Side-chain edits in a minibinder against nucleoside diphosphate kinase 1

The target is nucleoside diphosphate kinase 1 from a flowering plant: MEQTFIMIKPDGVQRGLIGDIISRFEKKGFYLKGMKFMNVERSFAQQHYADLSDKPFFPGLVEYIISGPVVAMVWEGKDVVLTGRRIIGATRPWEAAPGTIRGDYAVEVGR

The starting binder has 68 residues: ESELKKELRAELDEFVKDNPDDYEEAFIAKVIFLQFLKEVYPGFDPKSPEDIDKGVKIFKNILKLMSQ

All structures and binding outcomes here are computational estimates, and none has been measured.

The site spans target strands bearing Phe5, Met7, Met38 and Val74 and helices bearing Phe44, His48, Leu52 and Val81, along with charged residues such as Lys9, Lys36, Glu41 and Arg85. The binder meets it mainly with its second and third helices. Each trial edits the parent, meaning the best binder so far.

Which way does predicted affinity move with asparagine in place of Val40? Upward, and the edit is kept. On the binder's second helix, valine rests against target Lys36, whereas asparagine only grazes target Gly34, Met35 and Lys36. Binder Phe36 also gains contact with target Met38. A polar side chain may suit the neighboring lysine better than a hydrophobic one.

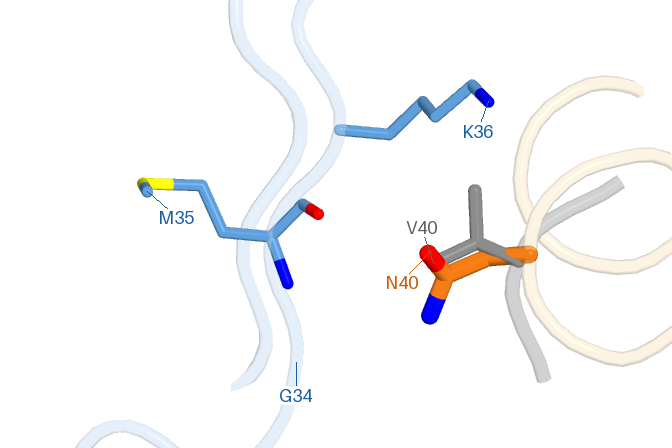
Asparagine (orange) in place of Val40 (gray), with target Gly34, Met35 and Lys36 (blue). Only one of the repeated predictions is pictured each time, with dashes for its possible hydrogen bonds; the text counts only contacts that most of the models share.

Where does histidine in place of Ile62 land relative to the parent? Far above it in predicted binding, so it is carried forward. The third-helix isoleucine simply leans on target Phe5. Histidine keeps that contact, reaches target Met7 and hydrogen-bonds to the Phe5 backbone, while its own backbone bonds to target Thr4. Pairing with the strand's polar groups plausibly outweighs some packing lost by binder Ile32 and Phe36.

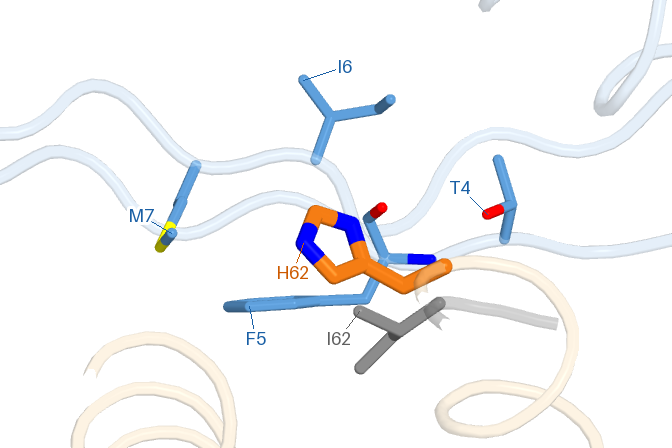
Histidine in place of Ile62, with target Thr4, Phe5, Ile6 and Met7.

What would you expect from leucine in place of Glu25, asparagine in place of Glu39 and methionine in place of Ile58? Expect much weaker binding, so the parent stays. Binder Glu25 and Glu39 only brush the target, while Ile58 nestles against target Gln3, Thr4, Phe5 and Val74. Disturbing that fit could be costly, but the variant cannot be placed reliably and no single edit can be blamed.

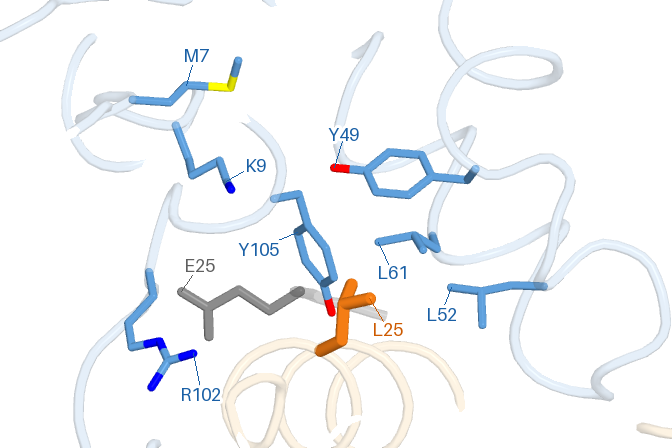
Leucine in place of Glu25, with target residues including Met7 and Lys9.

Taken together, are methionine in place of Lys5, aspartate in place of Glu25 and lysine in place of Gln35 enhancing, neutral or detrimental? Enhancing, by prediction, and all three enter the parent. Binder Asp25 forms a salt bridge with target Lys9, which glutamate hardly reached. Binder Lys35 trades glutamine's hydrogen bonds to the target backbone for a salt bridge with target Glu41, still lying along Met38 and Phe44. On the first helix, Met5 loosens contact with target His48. Charge pairing is a likely benefit, though the edits are not tested separately.

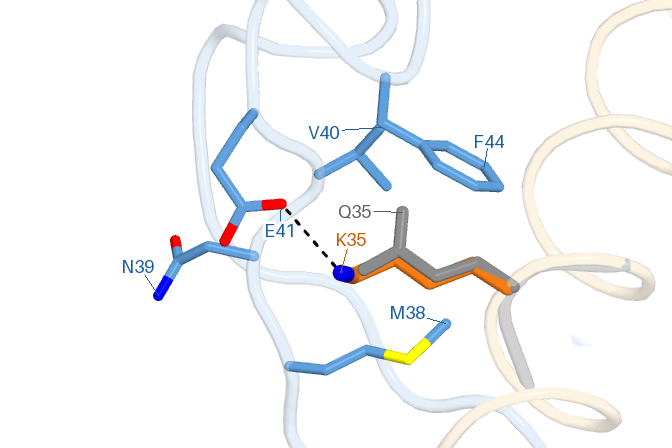
Lysine in place of Gln35, with target Met38, Asn39, Val40, Glu41 and Phe44.

Which way does modelled affinity move with tryptophan in place of Phe36? Downward, and the edit is dropped. This second-helix phenylalanine covers Gly34, Met35, Lys36, Ala72 and Val74 on the target's strands. Tryptophan loses Met35 and Lys36, suggesting that the larger ring fits this surface less well.

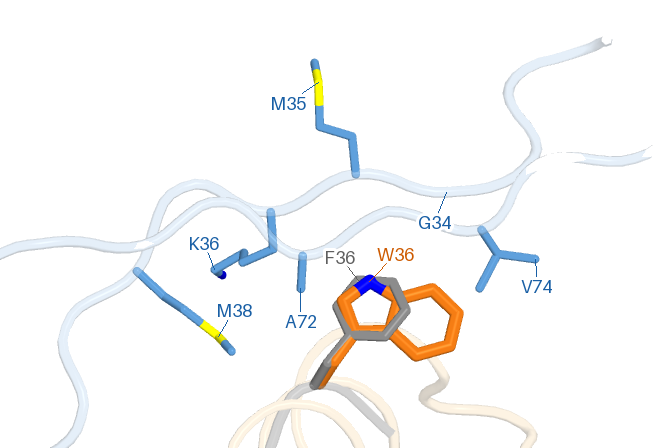
Tryptophan in place of Phe36, with target Gly34, Met35, Lys36, Ala72 and Val74.

Where does phenylalanine in place of Ile58 land? Below the parent in predicted binding, so isoleucine stays. This third-helix position keeps target Gln3 and Val74 and gains a hydrogen bond between its backbone and that of target Phe5, but gives up packing against Thr4 and Phe5. Binder Ile32 loses target Phe5 too, so the ring may unsettle the surrounding fit.

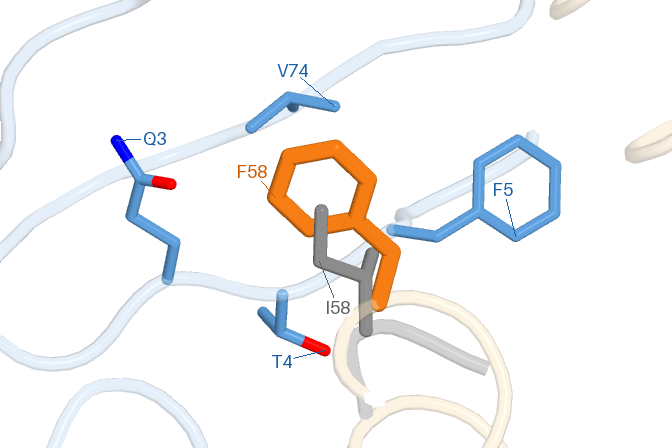
Phenylalanine in place of Ile58, with target Gln3, Thr4, Phe5 and Val74.

What would you expect from alanine in place of Ser67? Expect roughly unchanged binding, leaving the parent as it is. In the binder's tail, serine's backbone hydrogen-bonds to target Arg85, which alanine merely skims. A new bond from the backbone of binder Met66 to target Thr91 may compensate, and the serine hydroxyl seems dispensable.

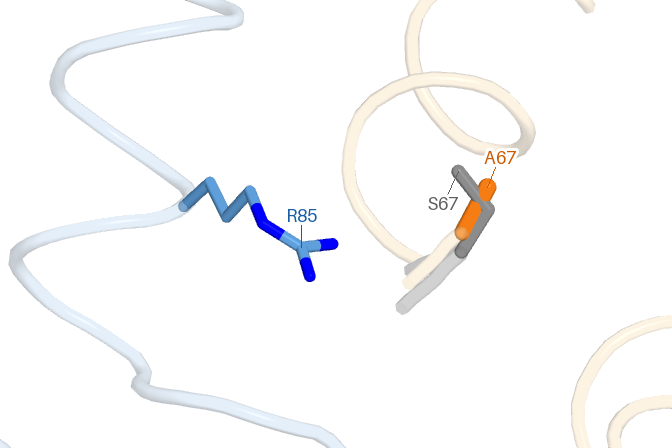
Alanine in place of Ser67, with target Arg85.

How would you classify arginine in place of Leu65? Strongly detrimental to predicted affinity, and it is not kept. From the third helix, leucine lies against Val81, Gly84 and Arg85 on a target helix. The variant yields no trustworthy bound structure, but a long, charged side chain probably spoils that packing and may repel Arg85.

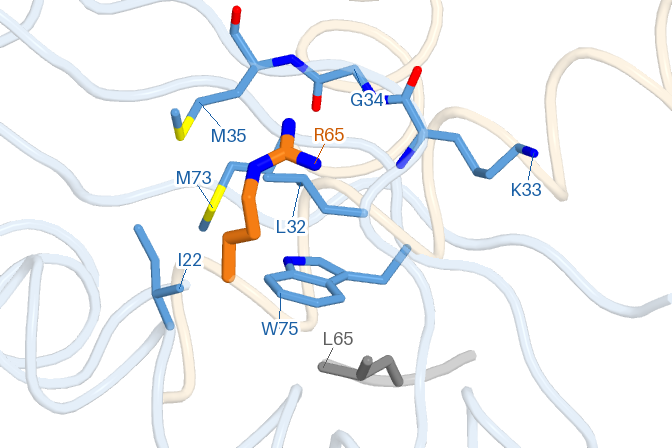
Arginine in place of Leu65, overlaid on the parent's pose, with target residues including Lys33, Met35 and Trp75.

Which way does computed affinity move with glutamate in place of Tyr23? Hardly anywhere, and the parent stands. Early in the second helix, tyrosine touches target Leu52, Lys55 and Phe58. Glutamate makes a salt bridge with Lys55 and meets target Phe57, apparently an even exchange of aromatic packing for charge pairing.

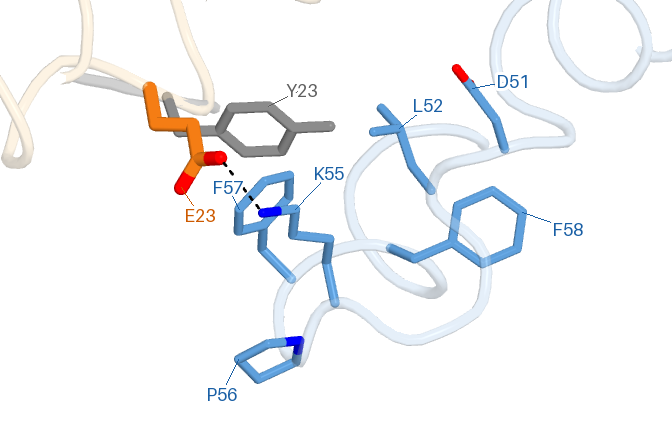
Glutamate in place of Tyr23, with target Leu52, Lys55, Phe57 and Phe58.

Where does aspartate in place of Asn40 land? On par with the parent in the predictions, so asparagine remains. Both sit against target Lys36, and aspartate adds a salt bridge to it. The cost of drawing water away from the charges may cancel their attraction.

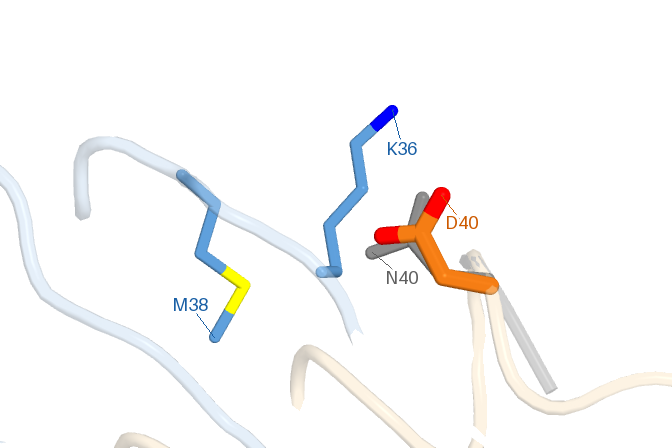
Aspartate in place of Asn40, with target Lys36 and Met38.

What would you expect from arginine in place of Phe33? Expect far weaker binding, and the edit is set aside. The parent's second-helix ring meets target Phe5. No dependable arrangement emerges for the variant, but a charge is presumably a poor partner for that aromatic surface.

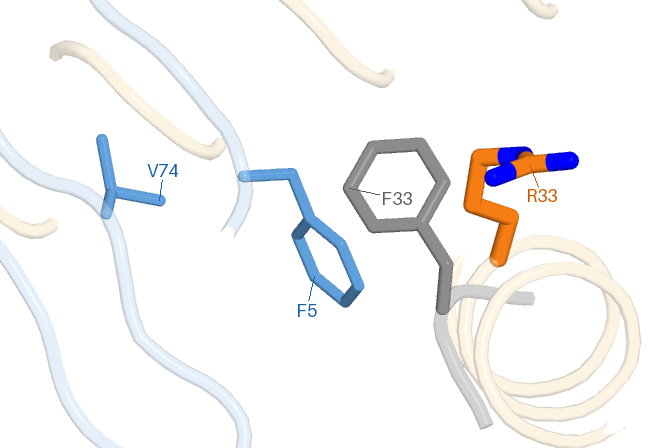
Arginine in place of Phe33, with target Phe5 and Val74.

Is histidine in place of Leu34 enhancing, neutral or detrimental? Severely detrimental, by prediction, so leucine stays. It reaches from the second helix to target Phe44 and His48. How the variant would dock is uncertain, though a flat, polar ring may be unable to reproduce leucine's hydrophobic fit.

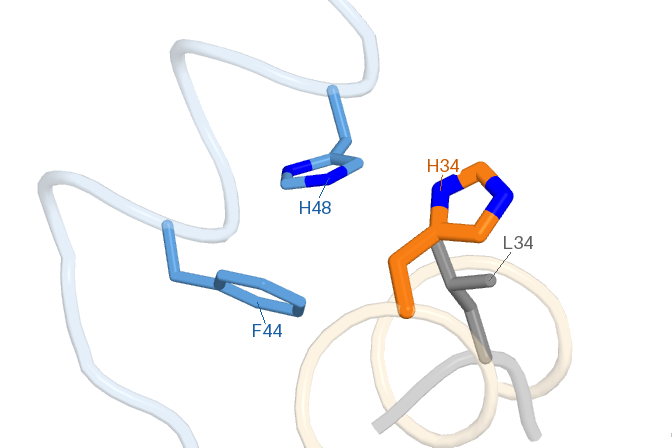
Histidine in place of Leu34, with target Phe44 and His48.

Which way does predicted affinity move with glutamate in place of Tyr23, methionine in place of Phe27 and alanine in place of Ser67? It stays about level, and none is adopted. Binder Glu23 again pairs with target Lys55, and Ala67 retains the backbone bond to target Arg85. Binder Phe27 touches target His48, Leu52, Leu61 and Ile65, whereas methionine keeps Leu52 and finds target Tyr49 and Phe57. Since the other two edits are neutral alone, a flexible hydrophobic residue appears acceptable here.

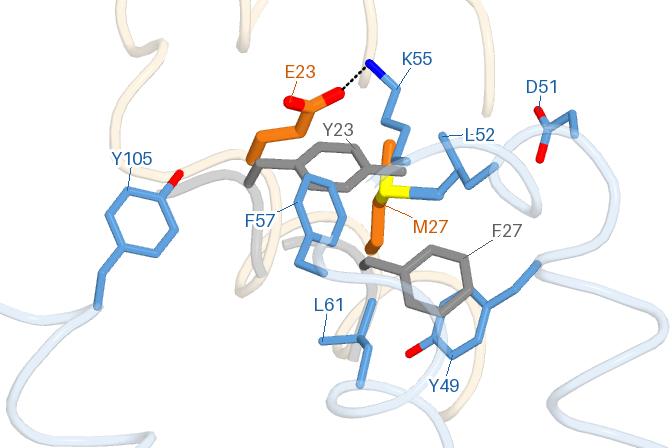
Methionine in place of Phe27 and glutamate in place of Tyr23, with target Tyr49, Leu52, Lys55 and Phe57.

Where does a variant land with phenylalanine in place of Tyr41, leucine in place of Asn61 and aspartate in place of Leu65? Far below the parent in modelled binding, and it is discarded. Either ring at binder loop position 41 touches target Gly34. Binder Leu61 loses asparagine's hydrogen bond to the target Gln3 backbone and its contacts with Thr4 and Val81. Binder Asp65 gains a salt bridge to target Arg85 but leaves Gly84. A loosened third helix may be responsible, though each edit's share is unknown.

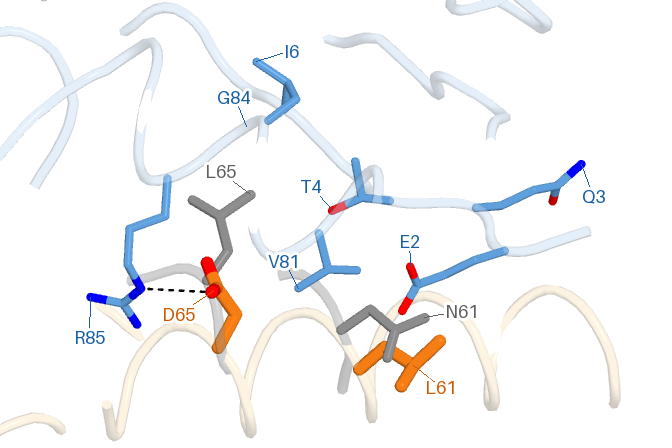
Aspartate in place of Leu65 and leucine in place of Asn61, with target Gln3, Thr4, Val81, Gly84 and Arg85.

What would you expect from proline in place of Asp22, leucine in place of Phe27 and lysine in place of Ile28? Expect much weaker binding, with the parent retained. Binder Asp22 sits in a loop without a lasting target contact, while Phe27 and Ile28 share target Leu61 and Ile65, and Ile28 also meets target Met7, Lys9 and Tyr64. A positive charge in that mostly hydrophobic patch is a suspect, but the edits come together and give no reliable complex.

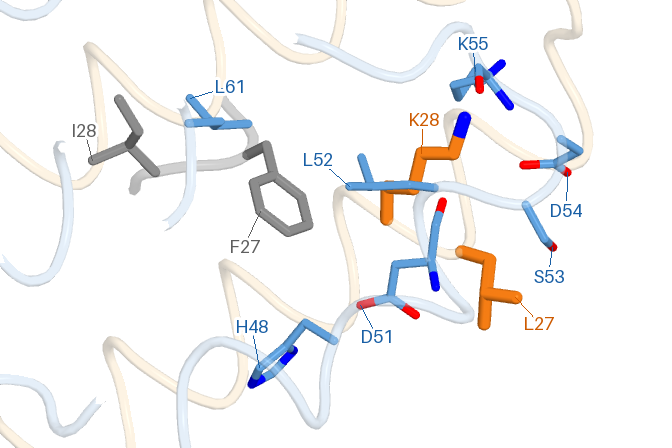
Leucine in place of Phe27 and lysine in place of Ile28, overlaid on the parent's pose, with target His48, Leu52 and Leu61.

How would you classify methionine in place of Ile32? Highly detrimental to computed affinity, so it is left out. Midway along the second helix, isoleucine fits against target Phe5, Met38 and Val70. Methionine is also hydrophobic, so the compact, branched shape may be what matters, although the variant's placement is too uncertain to show why.

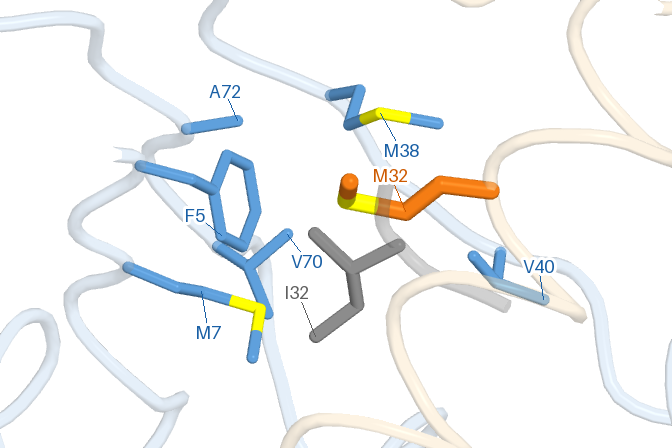
Methionine in place of Ile32, with target Phe5, Met7, Met38 and Val70.

Which way does predicted affinity move with leucine in place of Ala29, leucine in place of Phe36 and valine in place of Ile58? Sharply downward, and the parent holds. Binder Leu29 adds target Phe5 to alanine's contact with Met7, and Val58 keeps isoleucine's partners. Binder Leu36 also gains Phe5 but loses target Gly34, Met35 and Val74. Losing the ring's coverage could matter, though the contacts do not single out a cause.

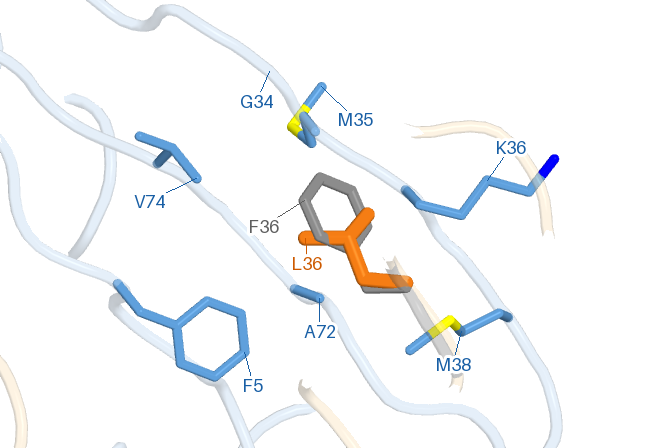
Leucine in place of Phe36, with target Phe5, Gly34, Met35, Lys36 and Val74.

The best design overall comes from the fourth trial and is predicted to bind far better than the start. It carries Met5, Asp25, Lys35, Asn40 and His62: ESELMKELRAELDEFVKDNPDDYEDAFIAKVIFLKFLKENYPGFDPKSPEDIDKGVKIFKNHLKLMSQ

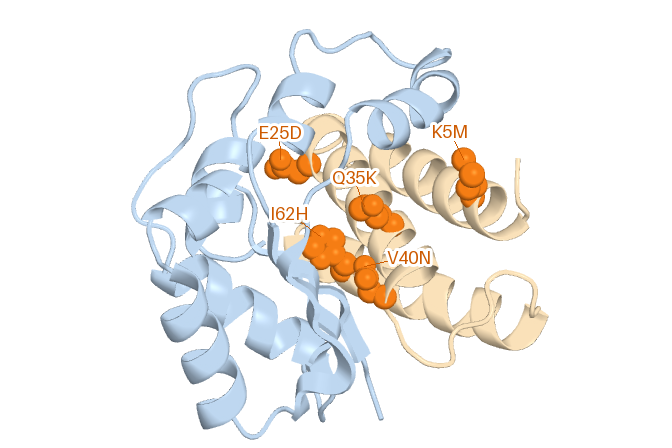
The final complex, with the target pale blue, the binder pale orange and side chains that differ from the start as orange spheres.

What does this target want from a binder? The predictions favor a closely fitted hydrophobic face on the binder's second helix: branched Ile32 and aromatic Phe33 against target Phe5, Leu34 against target Phe44 and His48, and Phe36 across the strands. Binder Ile28 probably belongs to this group. On the third helix they favor aliphatic Ile58 and Leu65, with His62, and perhaps Asn61, hydrogen-bonding to the backbone of the target's first strand.

Around that core, the predictions favor a polar residue at binder position 40 and, on evidence from combined edits, Asp25 and Lys35 opposite target Lys9 and Glu41. Binder positions 23, 27 and 67 allow some variation, and an added salt bridge does not by itself promise a gain. The changes to avoid are charged or polar side chains at the core's hydrophobic positions, bulkier ones at 36 and 58, and methionine at 32.